# Fitting a helical minibinder to a greasy loop among charges

The site considered here, on a DUF6204 family protein from Actinomycetes, poses a mixed chemical problem. A loop displays an isoleucine and a leucine between two aspartates, and the strands beside it carry several arginines. A binder has to cover nonpolar side chains while living next to charges of both signs.

Target sequence: MSDRTYRVIVRGVFADLDEARRADLLATADRHDILDAAFTDEGTLVYDRALRTFSFRCVVRQPGDGDERTAVGHACDRAAATLAGRGVGHGPLRGSATSLDDMKIRRPRR

The starting minibinder, 87 residues long: SVVVSPEFERKVQRIEKLFRIVVREEGLENNEQIQWMIRRLKEELRKNSKSPKKVREVLRKAYAFLLDEGFSEKSVKRLERMVEGVL

Co-folded model of the target and the binder:
Amino acid sequence: MSDRTYRVIVRGVFADLDEARRADLLATADRHDILDAAFTDEGTLVYDRALRTFSFRCVVRQPGDGDERTAVGHACDRAAATLAGRGVGHGPLRGSATSLDDMKIRRPRR
Amino acid sequence: SVVVSPEFERKVQRIEKLFRIVVREEGLENNEQIQWMIRRLKEELRKNSKSPKKVREVLRKAYAFLLDEGFSEKSVKRLERMVEGVL
């Protein structure tokens, strides 16, 4: 049974940002620009200087009988851990996954 | 920062319009991440107006973003061809 590869976009909103957290996010914002968004194994955090919404783009590999929900769960866990590592609060996370094996025929996410 | 010629600014506006046409065709004109990408694209095009190589690199990043958002290769290739006609 071969592994399947999912690209997962996790979306959320920042929450409870105090002044120190806002300053930290702004100081590094150039490294999190939308034009440099990429899917990586560790996940790529993307946000703009408005500090309202973010996305987190990661690659999830799992056993071939794993489903989309499992991949989303793993990605959400990774996103939460990344934000927690910076002391950054967030609201509910929402994820959407695309199997790379199925990307030939699909429409952009709505 | 960088002075942009009126001629190049017209190219920026035409490129933006082409991106928005394709985005609208997909029903994604209200997608916040795509709108943010378009704003950043315009800023980077202006910043790099005097370097054709850098302009094309910025556009390549924008096309890659659309593919990652799930736009078809056919739609993105068509957009690329239309933008080439502007450059």
């Amino acid at each position: 049974m071969s592994d399947r590869t999912y690209r997962v976009i996790v979306r959320g909103v920042f929450a409870d940002l105090d002044e120190a957290r806002r300053a930290d996010l702004l100081a590094t914002a150039d490294r999190h620009d939308i034009l440099d968004a990429a899917f990586t194994d560790e996940g790529t955090l993307v946000y703009d200087r408005a500090l309202r919404t973010f996305s987190f783009r990661c690659v999830v590999r799992q056993p071939g009988d794993g489903d989309e929900r499992t991949a989303v769960g793993h990605a959400c866990d990774r996103a939460a851990a990344t934000l927690a590592g910076r002391g950054v609060g967030h609201g509910p996370l929402r994820g959407s996954a695309t199997s790379l094996d199925d990307m030939k025929i699909r429409r952009p996410r709505r | 920062s960088v002075v942009v010629s009126p001629e190049f600014e017209r190219k920026v506006q035409r490129i933006e319009k082409l991106f928005r046409i394709v985005v609208r065709e997909e029903g994604l004109e209200n997608n916040e991440q795509i709108q943010w990408m378009i704003r950043r694209l315009k800023e980077e095009l202006r910043k790099n107006s005097k370097s054709p190589k850098k302009v094309r690199e910025v556009l390549r990043k924008a096309y890659a973003f659309l593919l990652d958002e799930g736009f078809s290769e056919k739609s993105v290739k068509r957009l690329e061809r239309m933008v080439e006609g502007v450059l």

All structures here are predicted, and every effect on binding is a computed judgment of the modelled interface, not a measurement. Each variant is made from, and compared with, the best design so far, called the parent. Mutations always refer to the binder.

## W36M

W36, on the binder's second helix, lies against target D33, I34, V46, Y47 and D48. Methionine here is predicted to improve binding, and the variant becomes the parent. M36 keeps contact with target I34 and D48. Its footprint is smaller, so the gain may come from a flexible chain fitting more easily than a rigid indole.

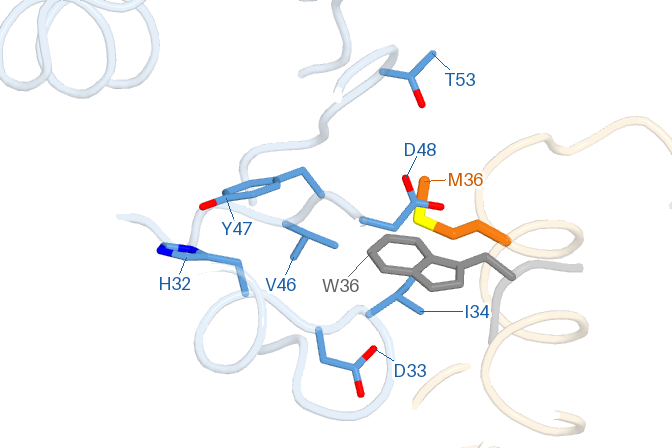
W36M, with the old side chain in gray, the new one in orange, and target residues including I34, Y47 and D48 in blue. Here and below, any dashes link polar atoms that lie close in one sampled model; some don't hold up in repeat predictions, and the text doesn't count them.

## E26F/R40K/F71V/S72G

Binder R40 forms a salt bridge with target D33 and rests against I34 and L35. Binder F71 grazes target R106, while E26 and S72 have no steady partner. Computed binding goes down, and the parent stays.

K40 preserves the arginine's contacts, and F26 meets R106, R107 and P108 in the target's tail, where nearby binder residues also engage R109. These added contacts do not explain the decline, and no single mutation can be blamed.

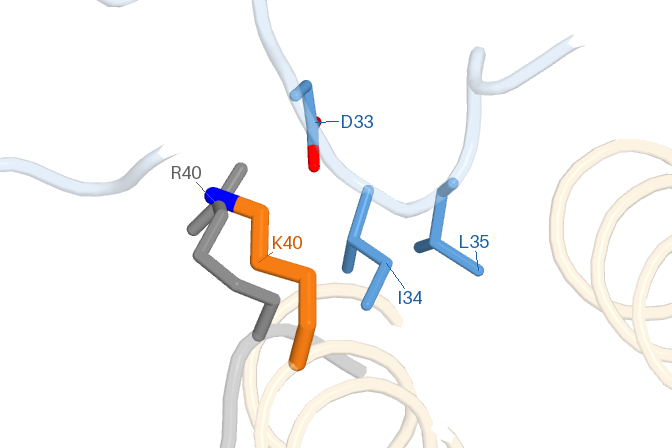
R40K beside target D33, I34 and L35.

## R40H

Here R40, the helix 2 partner of target D33, changes alone. The calculation strongly disfavors histidine. H40 still touches target I34 and L35, but a hydrogen bond to D33 replaces the salt bridge. A mostly neutral, rigid ring may be a poor match for this stretch of loop.

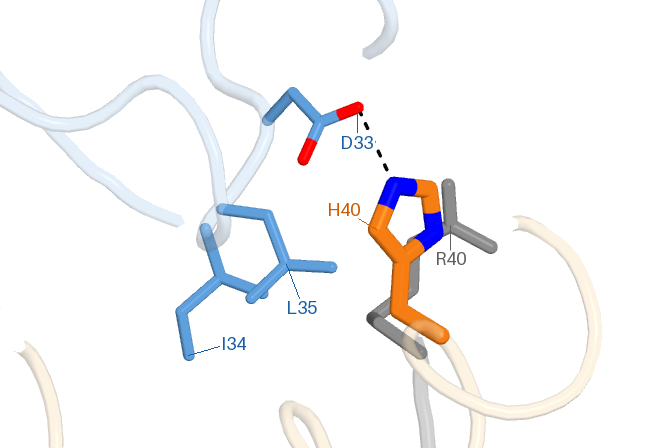
R40H with target D33, I34 and L35.

## M36Y

The parent's M36 sits against target I34 and D48. Tyrosine is predicted to impair binding, so methionine remains. Y36 keeps I34 but loses D48, and the salt bridge from binder R39 to target D48 also disappears. With tryptophan and tyrosine both behind methionine, this spot seems to prefer a flexible side chain to a bulky aromatic one.

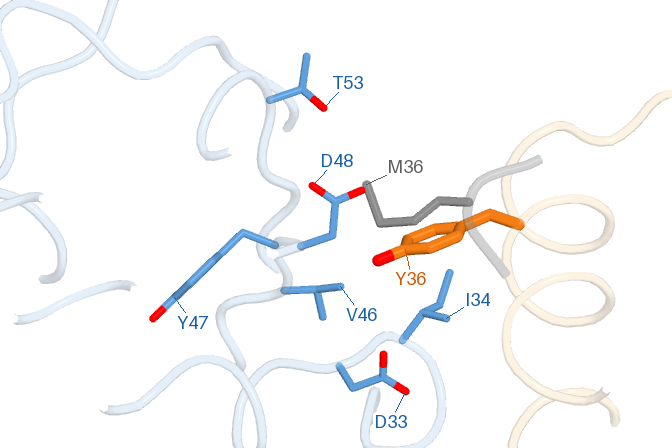
M36Y among target residues including I34, V46, Y47 and D48.

## R40Y

This mutation exchanges the arginine paired with target D33 for a phenol ring. Computed binding falls sharply. Y40 lies along target D33, I34 and L35 with no salt bridge or hydrogen bond, suggesting that covering the aspartate without a polar bond is costly.

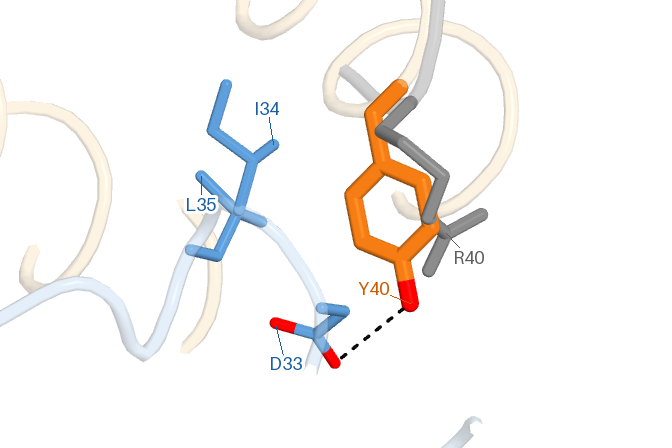
R40Y next to target D33, I34 and L35.

## R40I

Besides pairing with target D33, R40 touches the nonpolar I34 and L35, plausible neighbors for an isoleucine. The swap is predicted to impair binding severely. I40 keeps both nonpolar contacts and reaches target D48, but offers D33 nothing. Binder E44 now lies close to that aspartate, which may add repulsion.

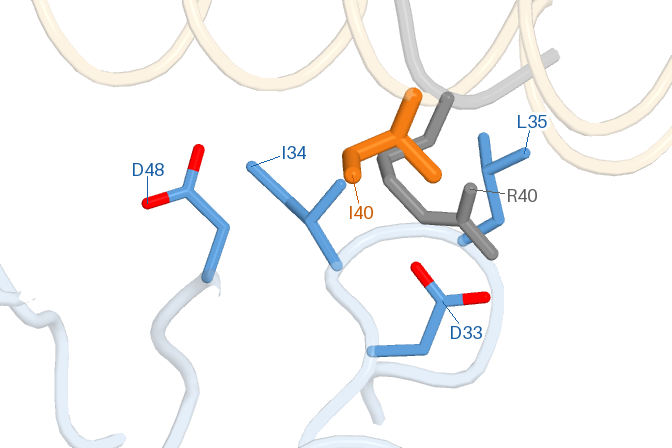
R40I with target D33, I34, L35 and D48.

## K17R/V58T/A64K/E73N

Binder V58 brushes target L35, while K17, A64 and E73 make no lasting contact. The combination is favored by the calculation, and all four mutations enter the parent.

K64, on helix 3, donates a hydrogen bond to the backbone of target A37. T58 still skims L35, and R17 and N73 stay out of contact. Elsewhere, the backbone of binder G70 bonds to target R109, and binder E44 sits near target D33. The lysine's reach is a plausible source of the gain, but no variant isolates it.

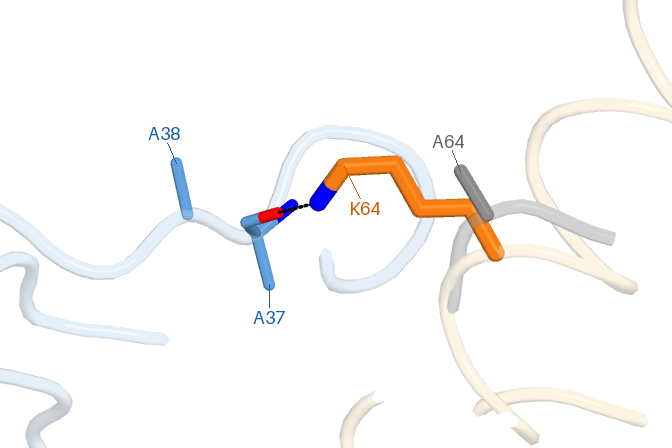
A64K beside target A37 and A38.

## K61Y

K61, on helix 3, lays its chain against target L35 and pairs its charge with target D36. With tyrosine, computed binding drops steeply. Y61 has no salt bridge and only a glancing contact with L35, and binder K64 loses its bond to target A37. Lysine probably suits this place because it serves a greasy residue and its acidic neighbor at once.

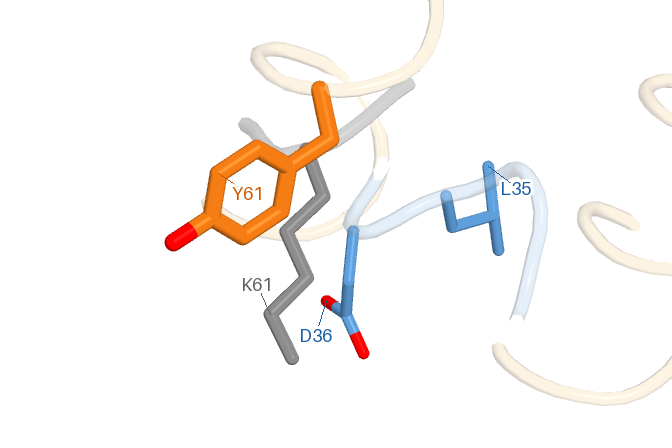
K61Y with target L35 and D36.

## Q33I

Binder Q33 touches target I34 and S55 and hydrogen bonds to S55 and R57. Isoleucine leaves predicted binding about the same, and the parent keeps glutamine. I33 settles against target R11, T53, F54 and S55, while binder E32 and M36 pick up target T53. The new packing may offset the lost hydrogen bonds, which include the one from binder K64.

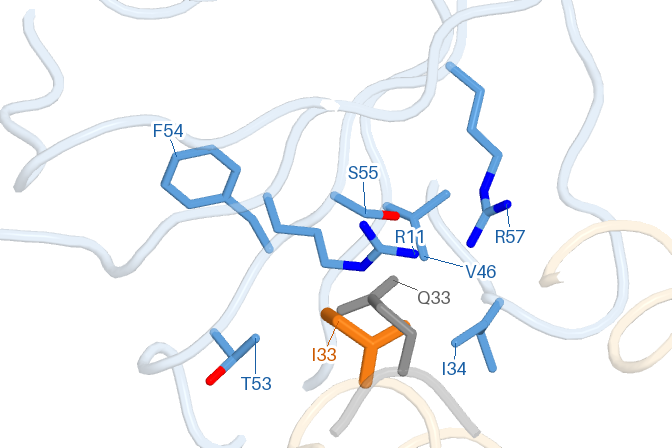
Q33I among target residues including R11, T53, F54, S55 and R57.

## E69F

E69, on helix 3, forms salt bridges with R11 and R57 on the target's strands. Phenylalanine is heavily disfavored by the calculation. The binder shifts, F69 meets target I9 and P108, and binder Q33 and M36 lose some of their packing. The glutamate's charge pairing may help set the position of the whole binder.

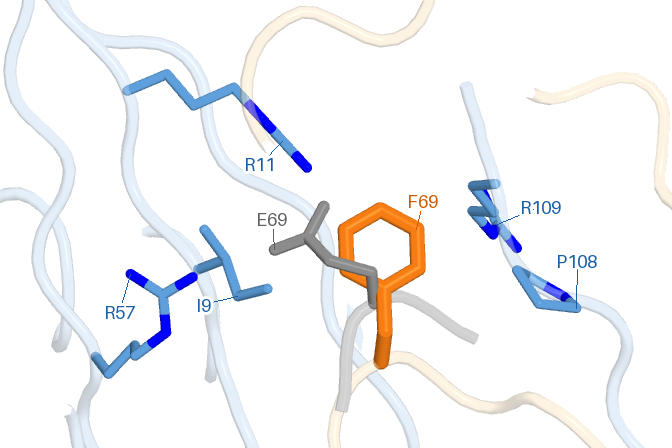
E69F with target I9, R11, R57, P108 and R109.

## D68A

The neighboring binder acid, D68, pairs with target R7 and leans on target F39. Trimming it to alanine lowers computed binding. A68 only grazes target I9 and F39, and binder K64 lets go of target A37. The missing salt bridge is the likeliest cause.

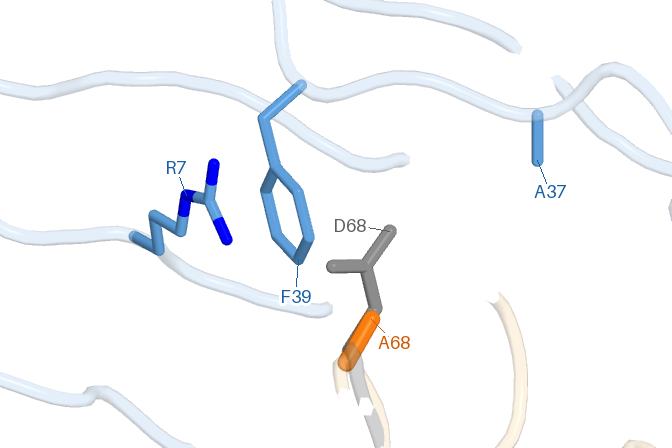
D68A near target R7, A37 and F39.

## E69N

Asparagine keeps position 69 polar, but is shorter than the glutamate that reaches target R11 and R57, and has no charge. The predicted loss of binding is large. N69 finds no steady partner, the binder moves, and its M36 leaves target Y47 and D48. Since an aromatic ring and a small amide both fare badly, negative charge with enough reach appears to be what matters.

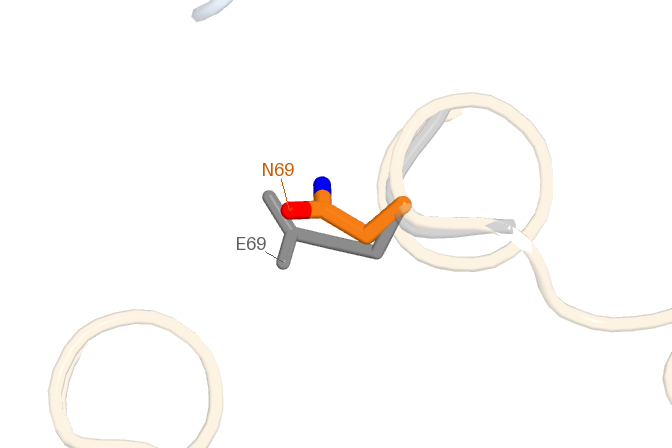
E69N, with the old binder laid onto the new pose and no target residue near enough to draw.

## E32D/Q33Y/R40H/E44L

All four positions lie on helix 2. E32 skims target T53, Q33 bonds to target S55 and R57, R40 pairs with target D33, and E44 touches target L35 near that same aspartate. Together the mutations are predicted to impair binding greatly.

Y33 lies across the target's strands and bonds to the F54 backbone, D32 loses contact, and L44 scarcely reaches the loop. H40 again hydrogen bonds to target D33. R40H was very costly alone and may account for much of this result, though the others could contribute.

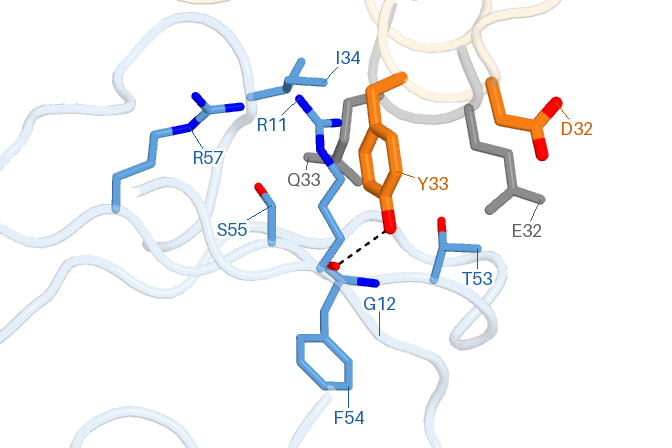
Q33Y and E32D with target residues including R11, T53, F54 and S55.

## F65V

F65, on helix 3, presses against target I34 and R57. Computed binding goes up with valine, and this variant becomes the parent. V65 keeps I34 and gives up R57, while binder M37 loses target L35. The contacts alone do not explain the gain, though a smaller side chain may ease crowding around target I34.

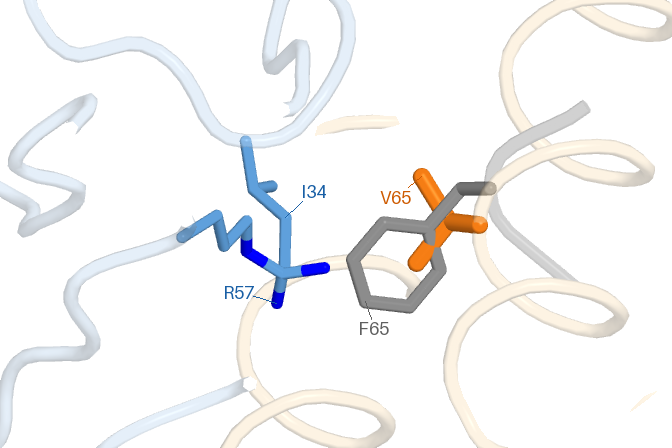
F65V beside target I34 and R57.

## R40N

In the new parent, R40 still pairs with target D33 and touches I34 and L35. Asparagine makes little difference to computed binding, and arginine is retained. N40 hydrogen bonds to D33 and keeps both nonpolar contacts, while binder M37 regains target L35.

A positive charge therefore seems dispensable, at least in this background. Histidine also made a hydrogen bond yet fared much worse, so the amide's shape or the changed parent may matter.

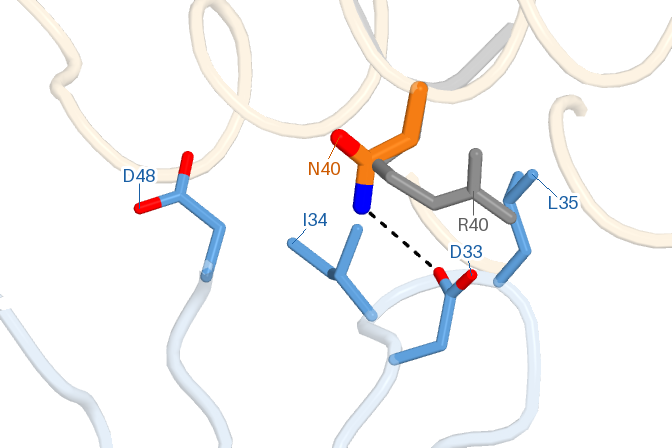
R40N with target D33, I34, L35 and D48.

## E32Q/Q33R/R40I/E69R

Binder E32 now pairs with target R52, Q33 bonds to target S55 and R57, R40 holds target D33, and E69 bridges target R11 and R57. The calculation disfavors this set by a wide margin. The binder cannot be placed reliably, so no new contacts can be read. Removing salt bridges while pointing arginines at an arginine-rich surface is a likely cause.

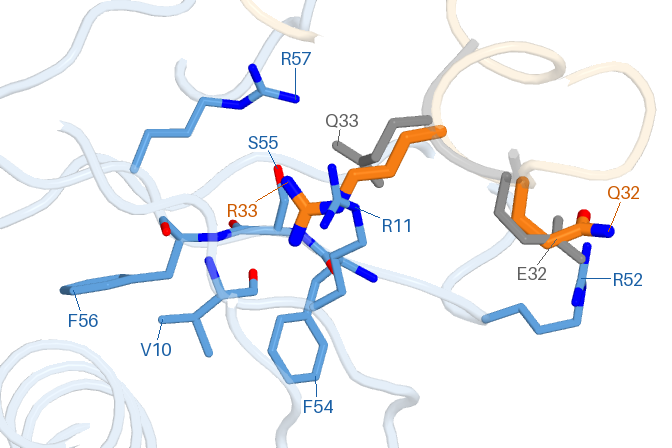
Q33R and E32Q, laid onto the earlier design's pose, with target residues including R11, R52 and R57.

## Q33R/R40Y/E44K/V65I

Binder Q33, R40 and V65 all touch target I34, with Q33 also bonding to the strands and R40 to target D33. Binder E44 rests on target L35. Predicted binding is far weaker, and the parent stands. Again the modelled placement is too uncertain to interpret. R40Y was damaging alone and R33 may repel target R57, but the effects cannot be separated.

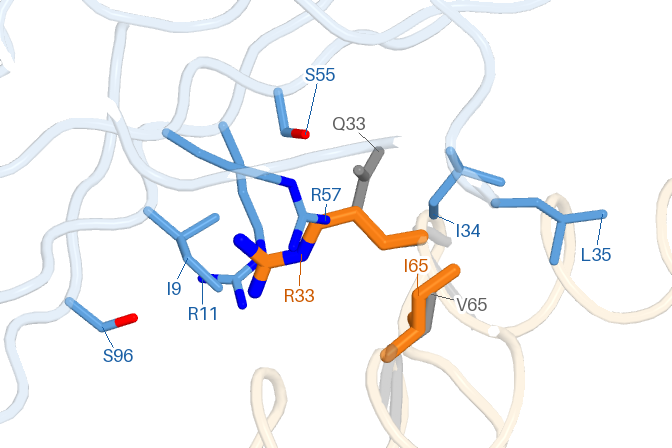
Q33R and V65I, laid onto the earlier design's pose, with target residues including R11, I34, S55 and R57.

## The best design of the series

The top-ranked design carries K17R/W36M/V58T/A64K/F65V/E73N. It is predicted to bind far better than the start, and its interface is modelled with confidence.

Final sequence: SVVVSPEFERKVQRIERLFRIVVREEGLENNEQIQMMIRRLKEELRKNSKSPKKVRETLRKAYKVLLDEGFSNKSVKRLERMVEGVL

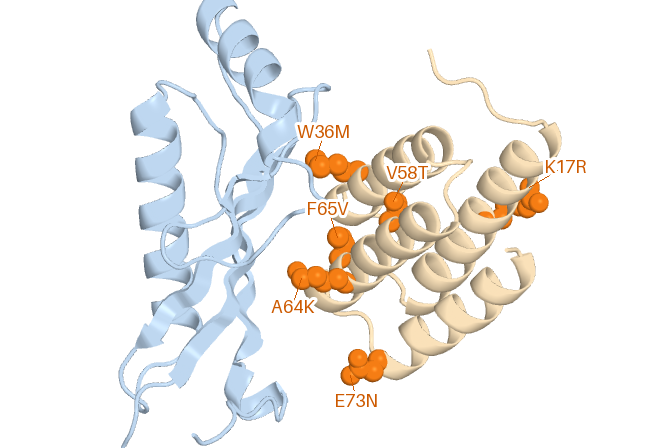
The final complex, with the target in pale blue, the binder in pale orange, and side chains that differ from the start as orange spheres.

## What this target wants from a binder

The predictions favor an interface built on helices 2 and 3, with modest nonpolar side chains around target I34. Methionine at binder position 36 and valine at 65 both outrank the aromatic residues tried there, and binder M37 adds to that patch.

Around it, they favor matched charges: binder E69 against target R11 and R57, D68 against target R7, and K61 across target L35 to D36. Position 40 does best with a non-aromatic polar partner for target D33, either arginine or, in the final background, asparagine. Position 33 accepts glutamine's hydrogen bonds or isoleucine's packing. Binder E32, R39 and K64 reach target R52, D48 and the A37 backbone respectively, though none was tested alone.

The calculations argue against removing the charges at 61, 68 or 69, and against histidine, tyrosine or isoleucine at 40. Less directly, they also warn against aiming new positive charges at the target's arginine-bearing strands.